Editing a nanobody against malonyl-[acyl-carrier protein] O-methyltransferase

The starting design is a nanobody of 117 residues with no dependable modelled position on its target, the bacterial enzyme malonyl-[acyl-carrier protein] O-methyltransferase. All structures and effects described here come from computation, and none from experiment.

The target sequence, which may be one domain of the enzyme, is MVHERFQAVDKAQLARRFGAAARHYDAHARFQQEVGLALLERMPDRQVGTDLTVSGLDLGCGTGFFLLALAGRCNDLTGLDLAPGMLAQAALRGSGARLLCGDAEQLPFADETFDWVFSSLALQWCERPAQAFAELHRVLKPDGRLLFSTLLAESLWQLREAWRTVDECDHVNRFLSLPQLQHAIAAGGFAAPALESLTWSLGYPELNGLLRDLKGIGASQVNDERHTGLSSRQRLLRLSQAYEAHRQPDGLLAASYQVCLGQLIRR

The starting binder is QVQLVESGGGLVQPGGSLRLSCAASRSLRFFALFGWYRQAPGKERESVASHFLRSATTYADSVKGRFTISRDNAKNTVYLQMNSLKPEDTAVYYCTTMDKDSFESSWGQGTQVTVSS

Residues are numbered sequentially along each chain, without an antibody numbering scheme, and the binder's variable loops are called CDR1, CDR2 and CDR3. Each design is made from the best so far, the current lead, and compared with it.

The first design makes the edit F103W in CDR3, where the binder's Phe103 has no contacts that can be assigned. The F103W form is predicted to grip the target less tightly. It also lacks a reliable pose, so the cost of the larger ring cannot be traced to any contact. The edit is dropped.

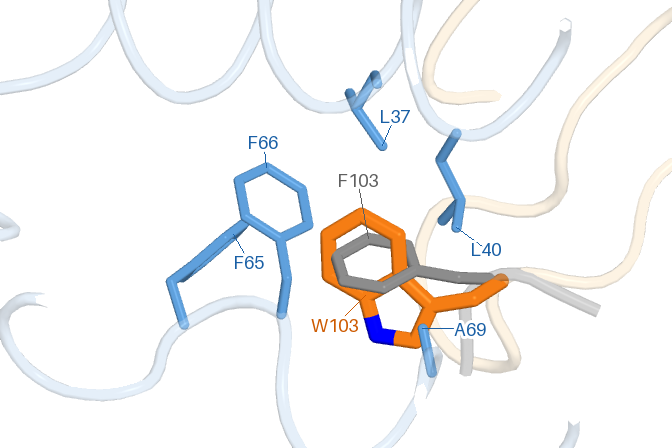
F103W near target Leu37, Leu40, Phe65, Phe66 and Ala69, with the old side chain gray, the new one orange and the target's residues blue. Here and below, any dashes link polar atoms that lie close in one sampled model; the text counts only contacts that most of the models share.

The next design combines L33F in CDR1 with F52L, S55T and T58P in CDR2, all at positions without known partners. Together these edits push predicted binding downward. The placement stays uncertain. Proline restricts the backbone and removes its hydrogen-bond donor, but no single edit can be blamed, and none is kept.

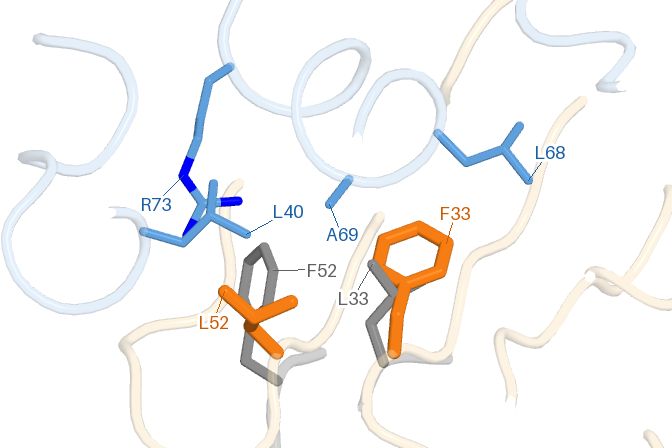
F52L and L33F near target Leu40, Leu68, Ala69 and Arg73, with the old binder laid onto the new pose.

R54L replaces the binder's Arg54, a charged CDR2 residue with no established contact, with a hydrophobic one. The computed consequence for complex formation is a loss. No trustworthy pose emerges to explain it, and arginine stays.

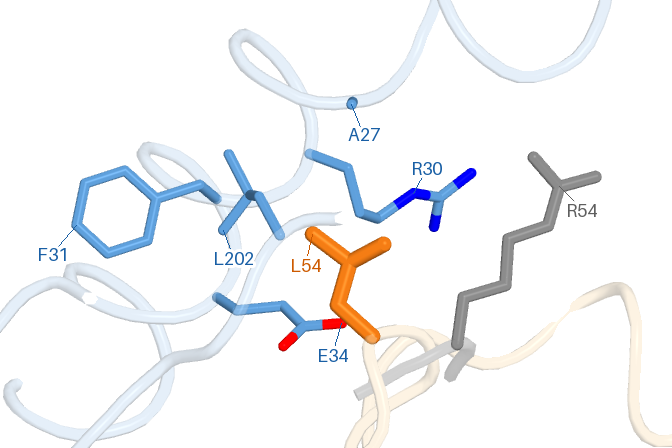
R54L near target Arg30, Phe31, Glu34 and Leu202, with the old binder laid onto the new pose.

L33F is then made alone, putting an aromatic ring in place of the binder's Leu33, whose partners are likewise unknown. This form is expected to hold the target less tightly. It too has no settled position, so the reason is unclear, and the starting design remains the current lead.

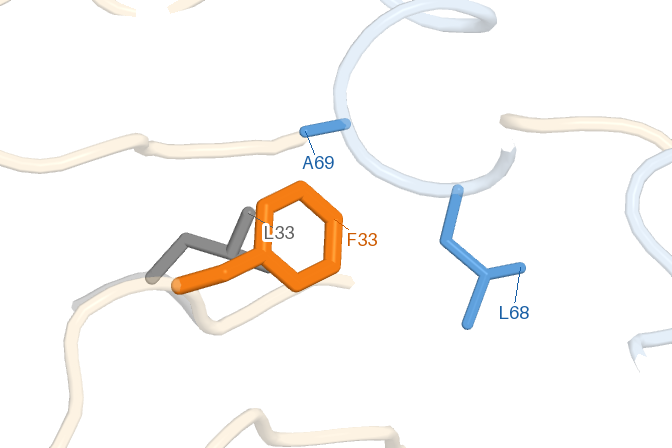
L33F near target Leu68 and Ala69, with the old binder laid onto the new pose.

T58V exchanges the hydroxyl of the binder's Thr58, as yet unplaced on the target, for a methyl group. The edit pushes predicted binding upward. The binder now takes a defined position, with Val58 against Leu198 and Trp200 on a strand of the target. Threonine and valine have nearly the same shape, so the benefit probably comes from offering these hydrophobic residues a wholly nonpolar neighbour. This design becomes the current lead.

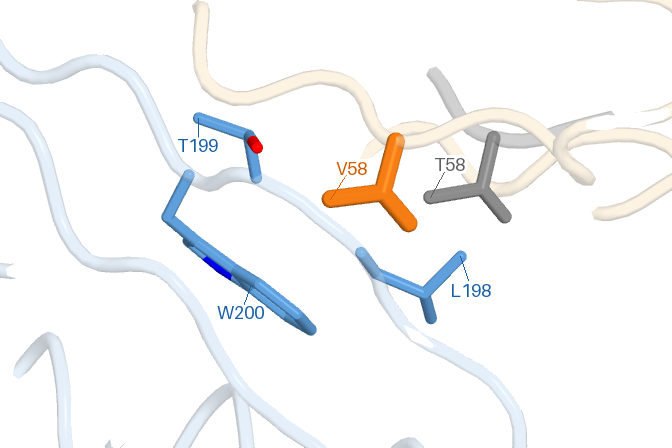
T58V beside target Leu198, Thr199 and Trp200.

The next design pairs L33R with R54S. The binder's Leu33 rests against Leu37 and Glu41 in a helical part of the target, while its Arg54 only grazes target Glu34. The predicted effect on complex formation is a large gain. Arg33 forms a salt bridge with Glu41, and Ser54 lies against target Arg30 and hydrogen-bonds to Glu34. The binder's Phe103 leaves target Phe66.

Backbone hydrogen bonds also appear, joining binder Thr57 to target Ser201, binder Tyr59 to target Thr199, and binder Asp61 to target Ser197. This is how neighbouring strands pair in a β-sheet. A small polar residue beside Arg30 may let the strands close up, though the contributions of the two edits cannot be separated. Both are carried forward.

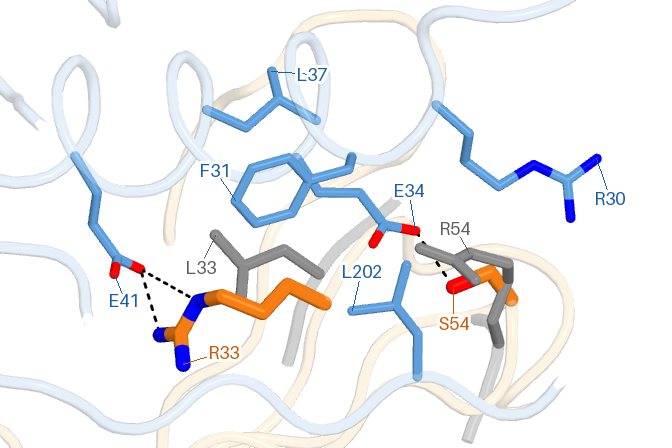
R54S and L33R among target Arg30, Glu34, Leu37 and Glu41.

V58F puts an aromatic ring where the binder's Val58 meets target Leu198 and Trp200. The V58F form is predicted to grip the target far less tightly. The model can no longer place the binder reliably, which suggests that the ring does not fit between the paired strands and their neighbouring side chains. Valine is retained.

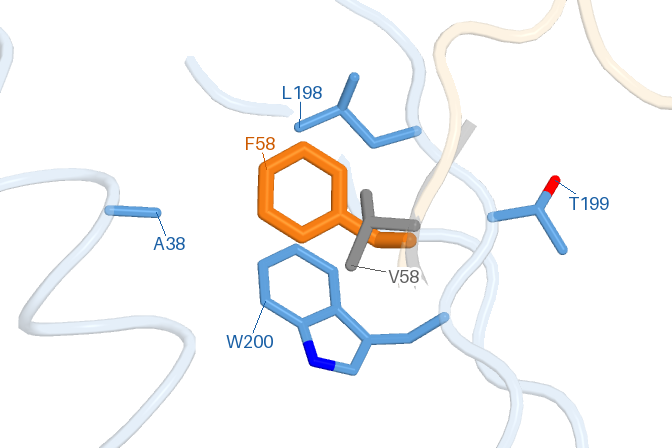
V58F near target Ala38, Leu198, Thr199 and Trp200.

V58I adds just one carbon to the same valine, on the same Leu198 and Trp200 patch. It pushes predicted binding sharply downward. Ile58 touches Trp200 but not Leu198, and the backbone bonds to target Ser197, Thr199 and Ser201 disappear. New packing of binder Arg33 on target Glu41, and of binder Phe103 on target Phe66, does not compensate. Even a little extra bulk seems to hold the strands apart, and the edit is discarded.

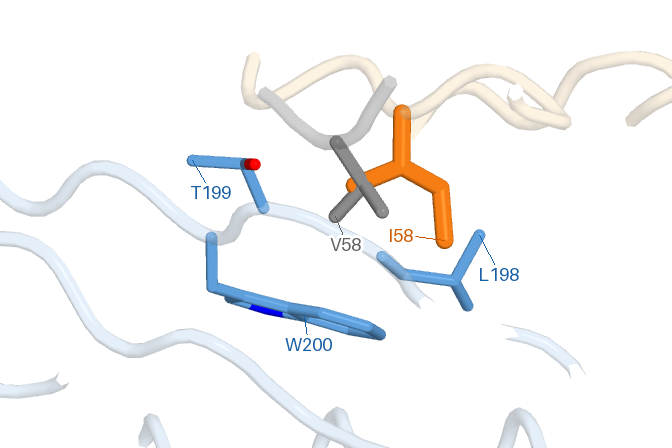
V58I beside target Leu198, Thr199 and Trp200.

F52Y is next combined with V58F. The binder's Phe52 lies against target Glu34 and Trp200, sharing the tryptophan with Val58. The computed result for complex formation is a large loss, and the pose again becomes uncertain. V58F does the same alone, so this says little about tyrosine at position 52. Neither edit is kept.

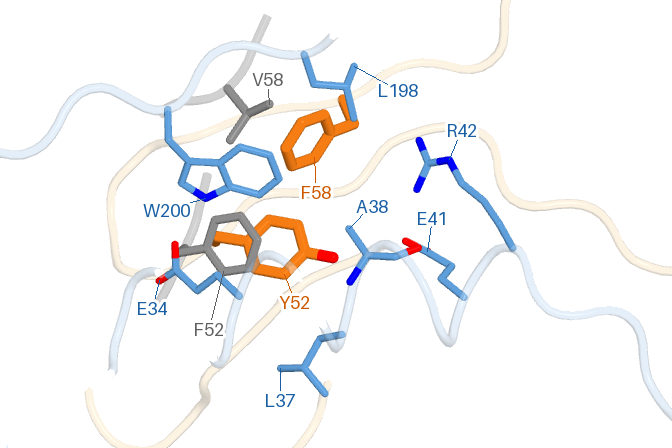
F52Y and V58F near target Glu34, Leu37, Glu41, Leu198 and Trp200.

F52L, made alone, replaces the ring that touches target Glu34 and Trp200 with a branched aliphatic side chain. This form is expected to grip the target about as tightly. Leu52 keeps both partners, suggesting that hydrophobic contact is enough and an aromatic ring is not required. Elsewhere, binder Arg33 meets target Ala38, binder Tyr37 meets target Arg42, and binder Ser47 hydrogen-bonds to target Glu196, without net benefit. The current lead keeps Phe52.

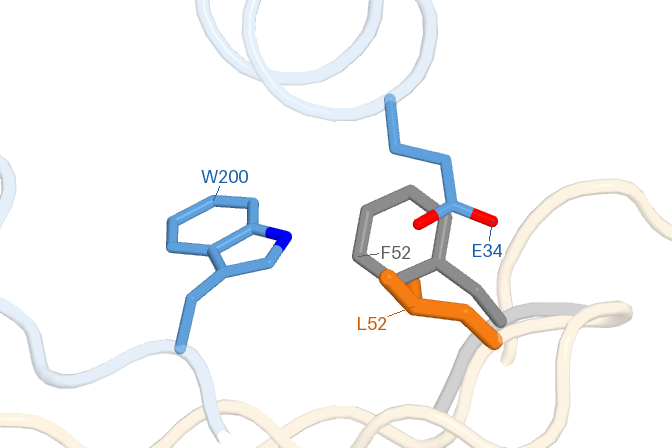
F52L beside target Glu34 and Trp200.

A56T enlarges the binder's Ala56, a CDR2 residue that touches target Leu202, and gives it a hydroxyl. The edit moves predicted binding upward. Thr56 keeps Leu202, adds packing against target Glu34 and Trp200, and hydrogen-bonds to Glu34. Threonine probably suits this mixed surface because it offers a hydroxyl to the carboxylate and a methyl to the nonpolar groups. Binder Tyr37 also reaches target Arg42, while binder Arg33 touches target Ala38 and comes near the like charge of Arg42. This design becomes the current lead.

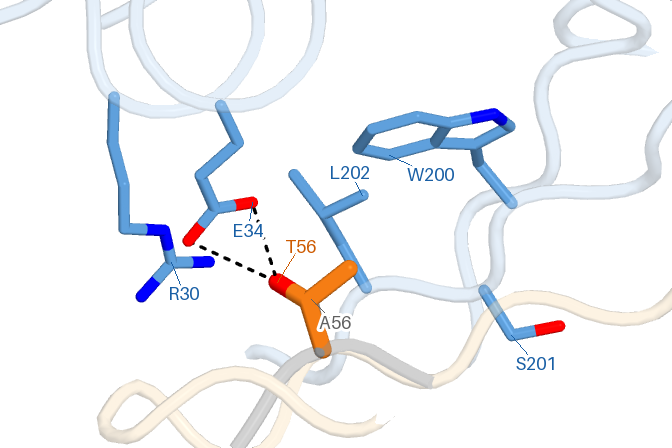
A56T among target Arg30, Glu34, Trp200, Ser201 and Leu202.

F103L shrinks the binder's Phe103, which now lies on target Leu37, Leu40 and Phe65. The predicted effect on complex formation is essentially nil. Leu103 gives up Phe65 but holds both leucines, and binder Asp61 gains contact with target Leu198. Covering the leucines appears to be sufficient here. The current lead is unchanged.

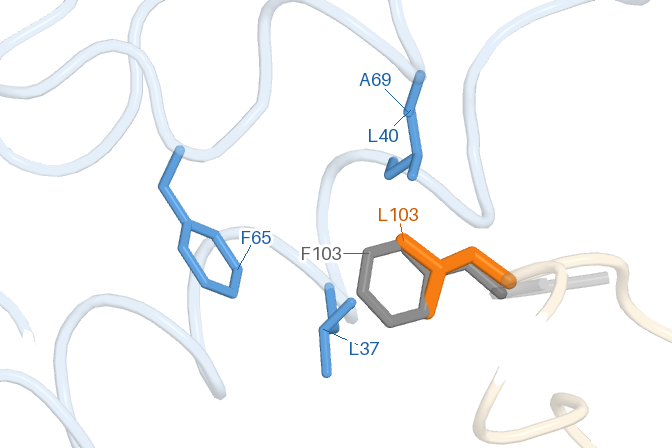
F103L beside target Leu37, Leu40, Phe65 and Ala69.

R33S removes the binder arginine that touches target Ala38, forms a salt bridge with Glu41 and sits near Arg42. The R33S form is predicted to hold the target about as tightly. Ser33 makes no lasting contact. Binder Tyr37 loses its packing on Arg42, and binder Ser105 and Trp107 lose theirs on Glu41. The salt bridge thus seems to be worth little overall, perhaps because repulsion from Arg42 offsets it. The edit is not adopted.

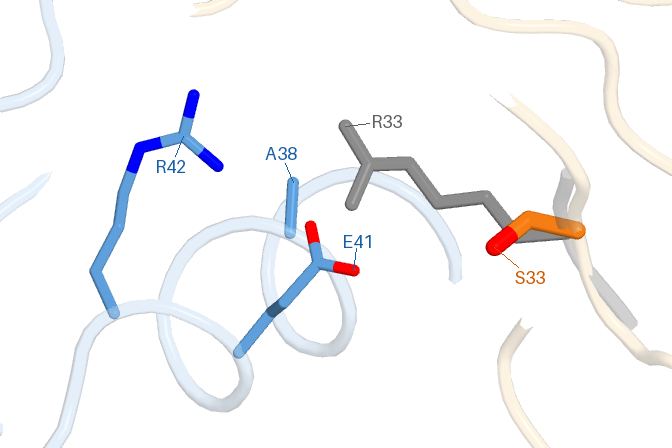
R33S near target Ala38, Glu41 and Arg42.

The next design combines R33F, F34M, S55G and F103L. In the current lead, Arg33 pairs with target Glu41, Phe34 has no persistent partner, Ser55 brushes target Ser201, and Phe103 covers target Leu37, Leu40 and Phe65. The combination pushes predicted binding upward. Phe33 packs against Leu37 and Glu41, Leu103 lies on Leu37 and Leu40, and neither Met34 nor Gly55 makes a steady contact. Binder Ser105 and Trp107 let go of Glu41.

Phe33 may help by covering nonpolar surface without bringing a charge near Arg42. However, phenylalanine here was unfavorable in the unsettled starting design, so any benefit would depend on context. Met34 and Gly55 could also act through loop shape, and no edit can be singled out. All four enter the current lead.

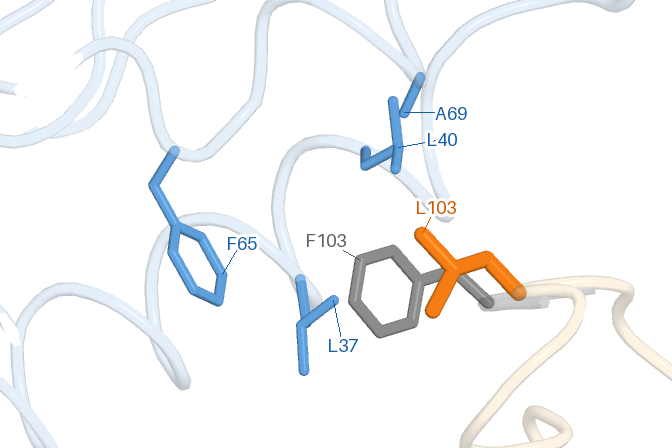
F103L, one of this design's four edits, beside target Leu37, Leu40, Phe65 and Ala69.

A32L lengthens the binder's Ala32, a CDR1 residue in light contact with target Leu37. The computed consequence for complex formation is a loss. Leu32 does pack against Leu37, so the contacts do not explain the result, although crowding in the loop is possible. Alanine stays.

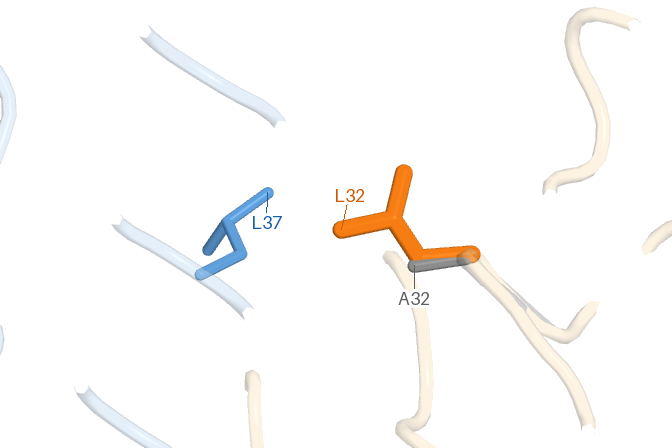
A32L beside target Leu37.

The best design overall is therefore the current lead, which differs from the start by L33F, F34M, R54S, S55G, A56T, T58V and F103L. It has a confidently modelled interface and is predicted to bind far better than the starting design.

Its sequence is QVQLVESGGGLVQPGGSLRLSCAASRSLRFFAFMGWYRQAPGKERESVASHFLSGTTVYADSVKGRFTISRDNAKNTVYLQMNSLKPEDTAVYYCTTMDKDSLESSWGQGTQVTVSS

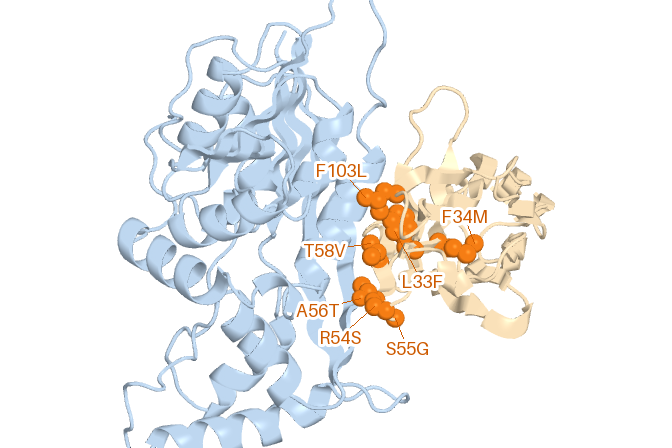
The whole final complex, with the target pale blue, the binder pale orange and the side chains that differ from the start shown as orange spheres.

The predictions favor a binder that pairs its backbone with the target strand at Ser197, Thr199 and Ser201 while covering the neighbouring helical surface. Binder Thr57, Tyr59 and Asp61 supply that pairing. Position 58 is the most demanding of those explored, calling for valine, small and nonpolar, against target Leu198 and Trp200. Position 52 accepts phenylalanine or leucine beside Trp200. Near target Glu34, the models favor short hydroxyl-bearing side chains, with threonine at 56 and, on less direct evidence, serine at 54.

Target Leu37 and Leu40 suit hydrophobic cover, from leucine or phenylalanine at binder position 103, with Phe33 and Met98 also lying on Leu37. A salt bridge from position 33 to target Glu41 appears dispensable. Unedited framework residues complete the modelled interface with hydrogen bonds: binder Tyr37 to target Glu41 and Arg42, binder Ser47 to target Arg42 and Glu196, and binder Lys64 to target Thr199. The predictions argue against leucine at 32 and, with less certainty because the binder had no settled pose, tryptophan at 103 and leucine at 54. Above all, they argue against side chains larger than valine at 58, where the strand pairing seems to leave no room to spare.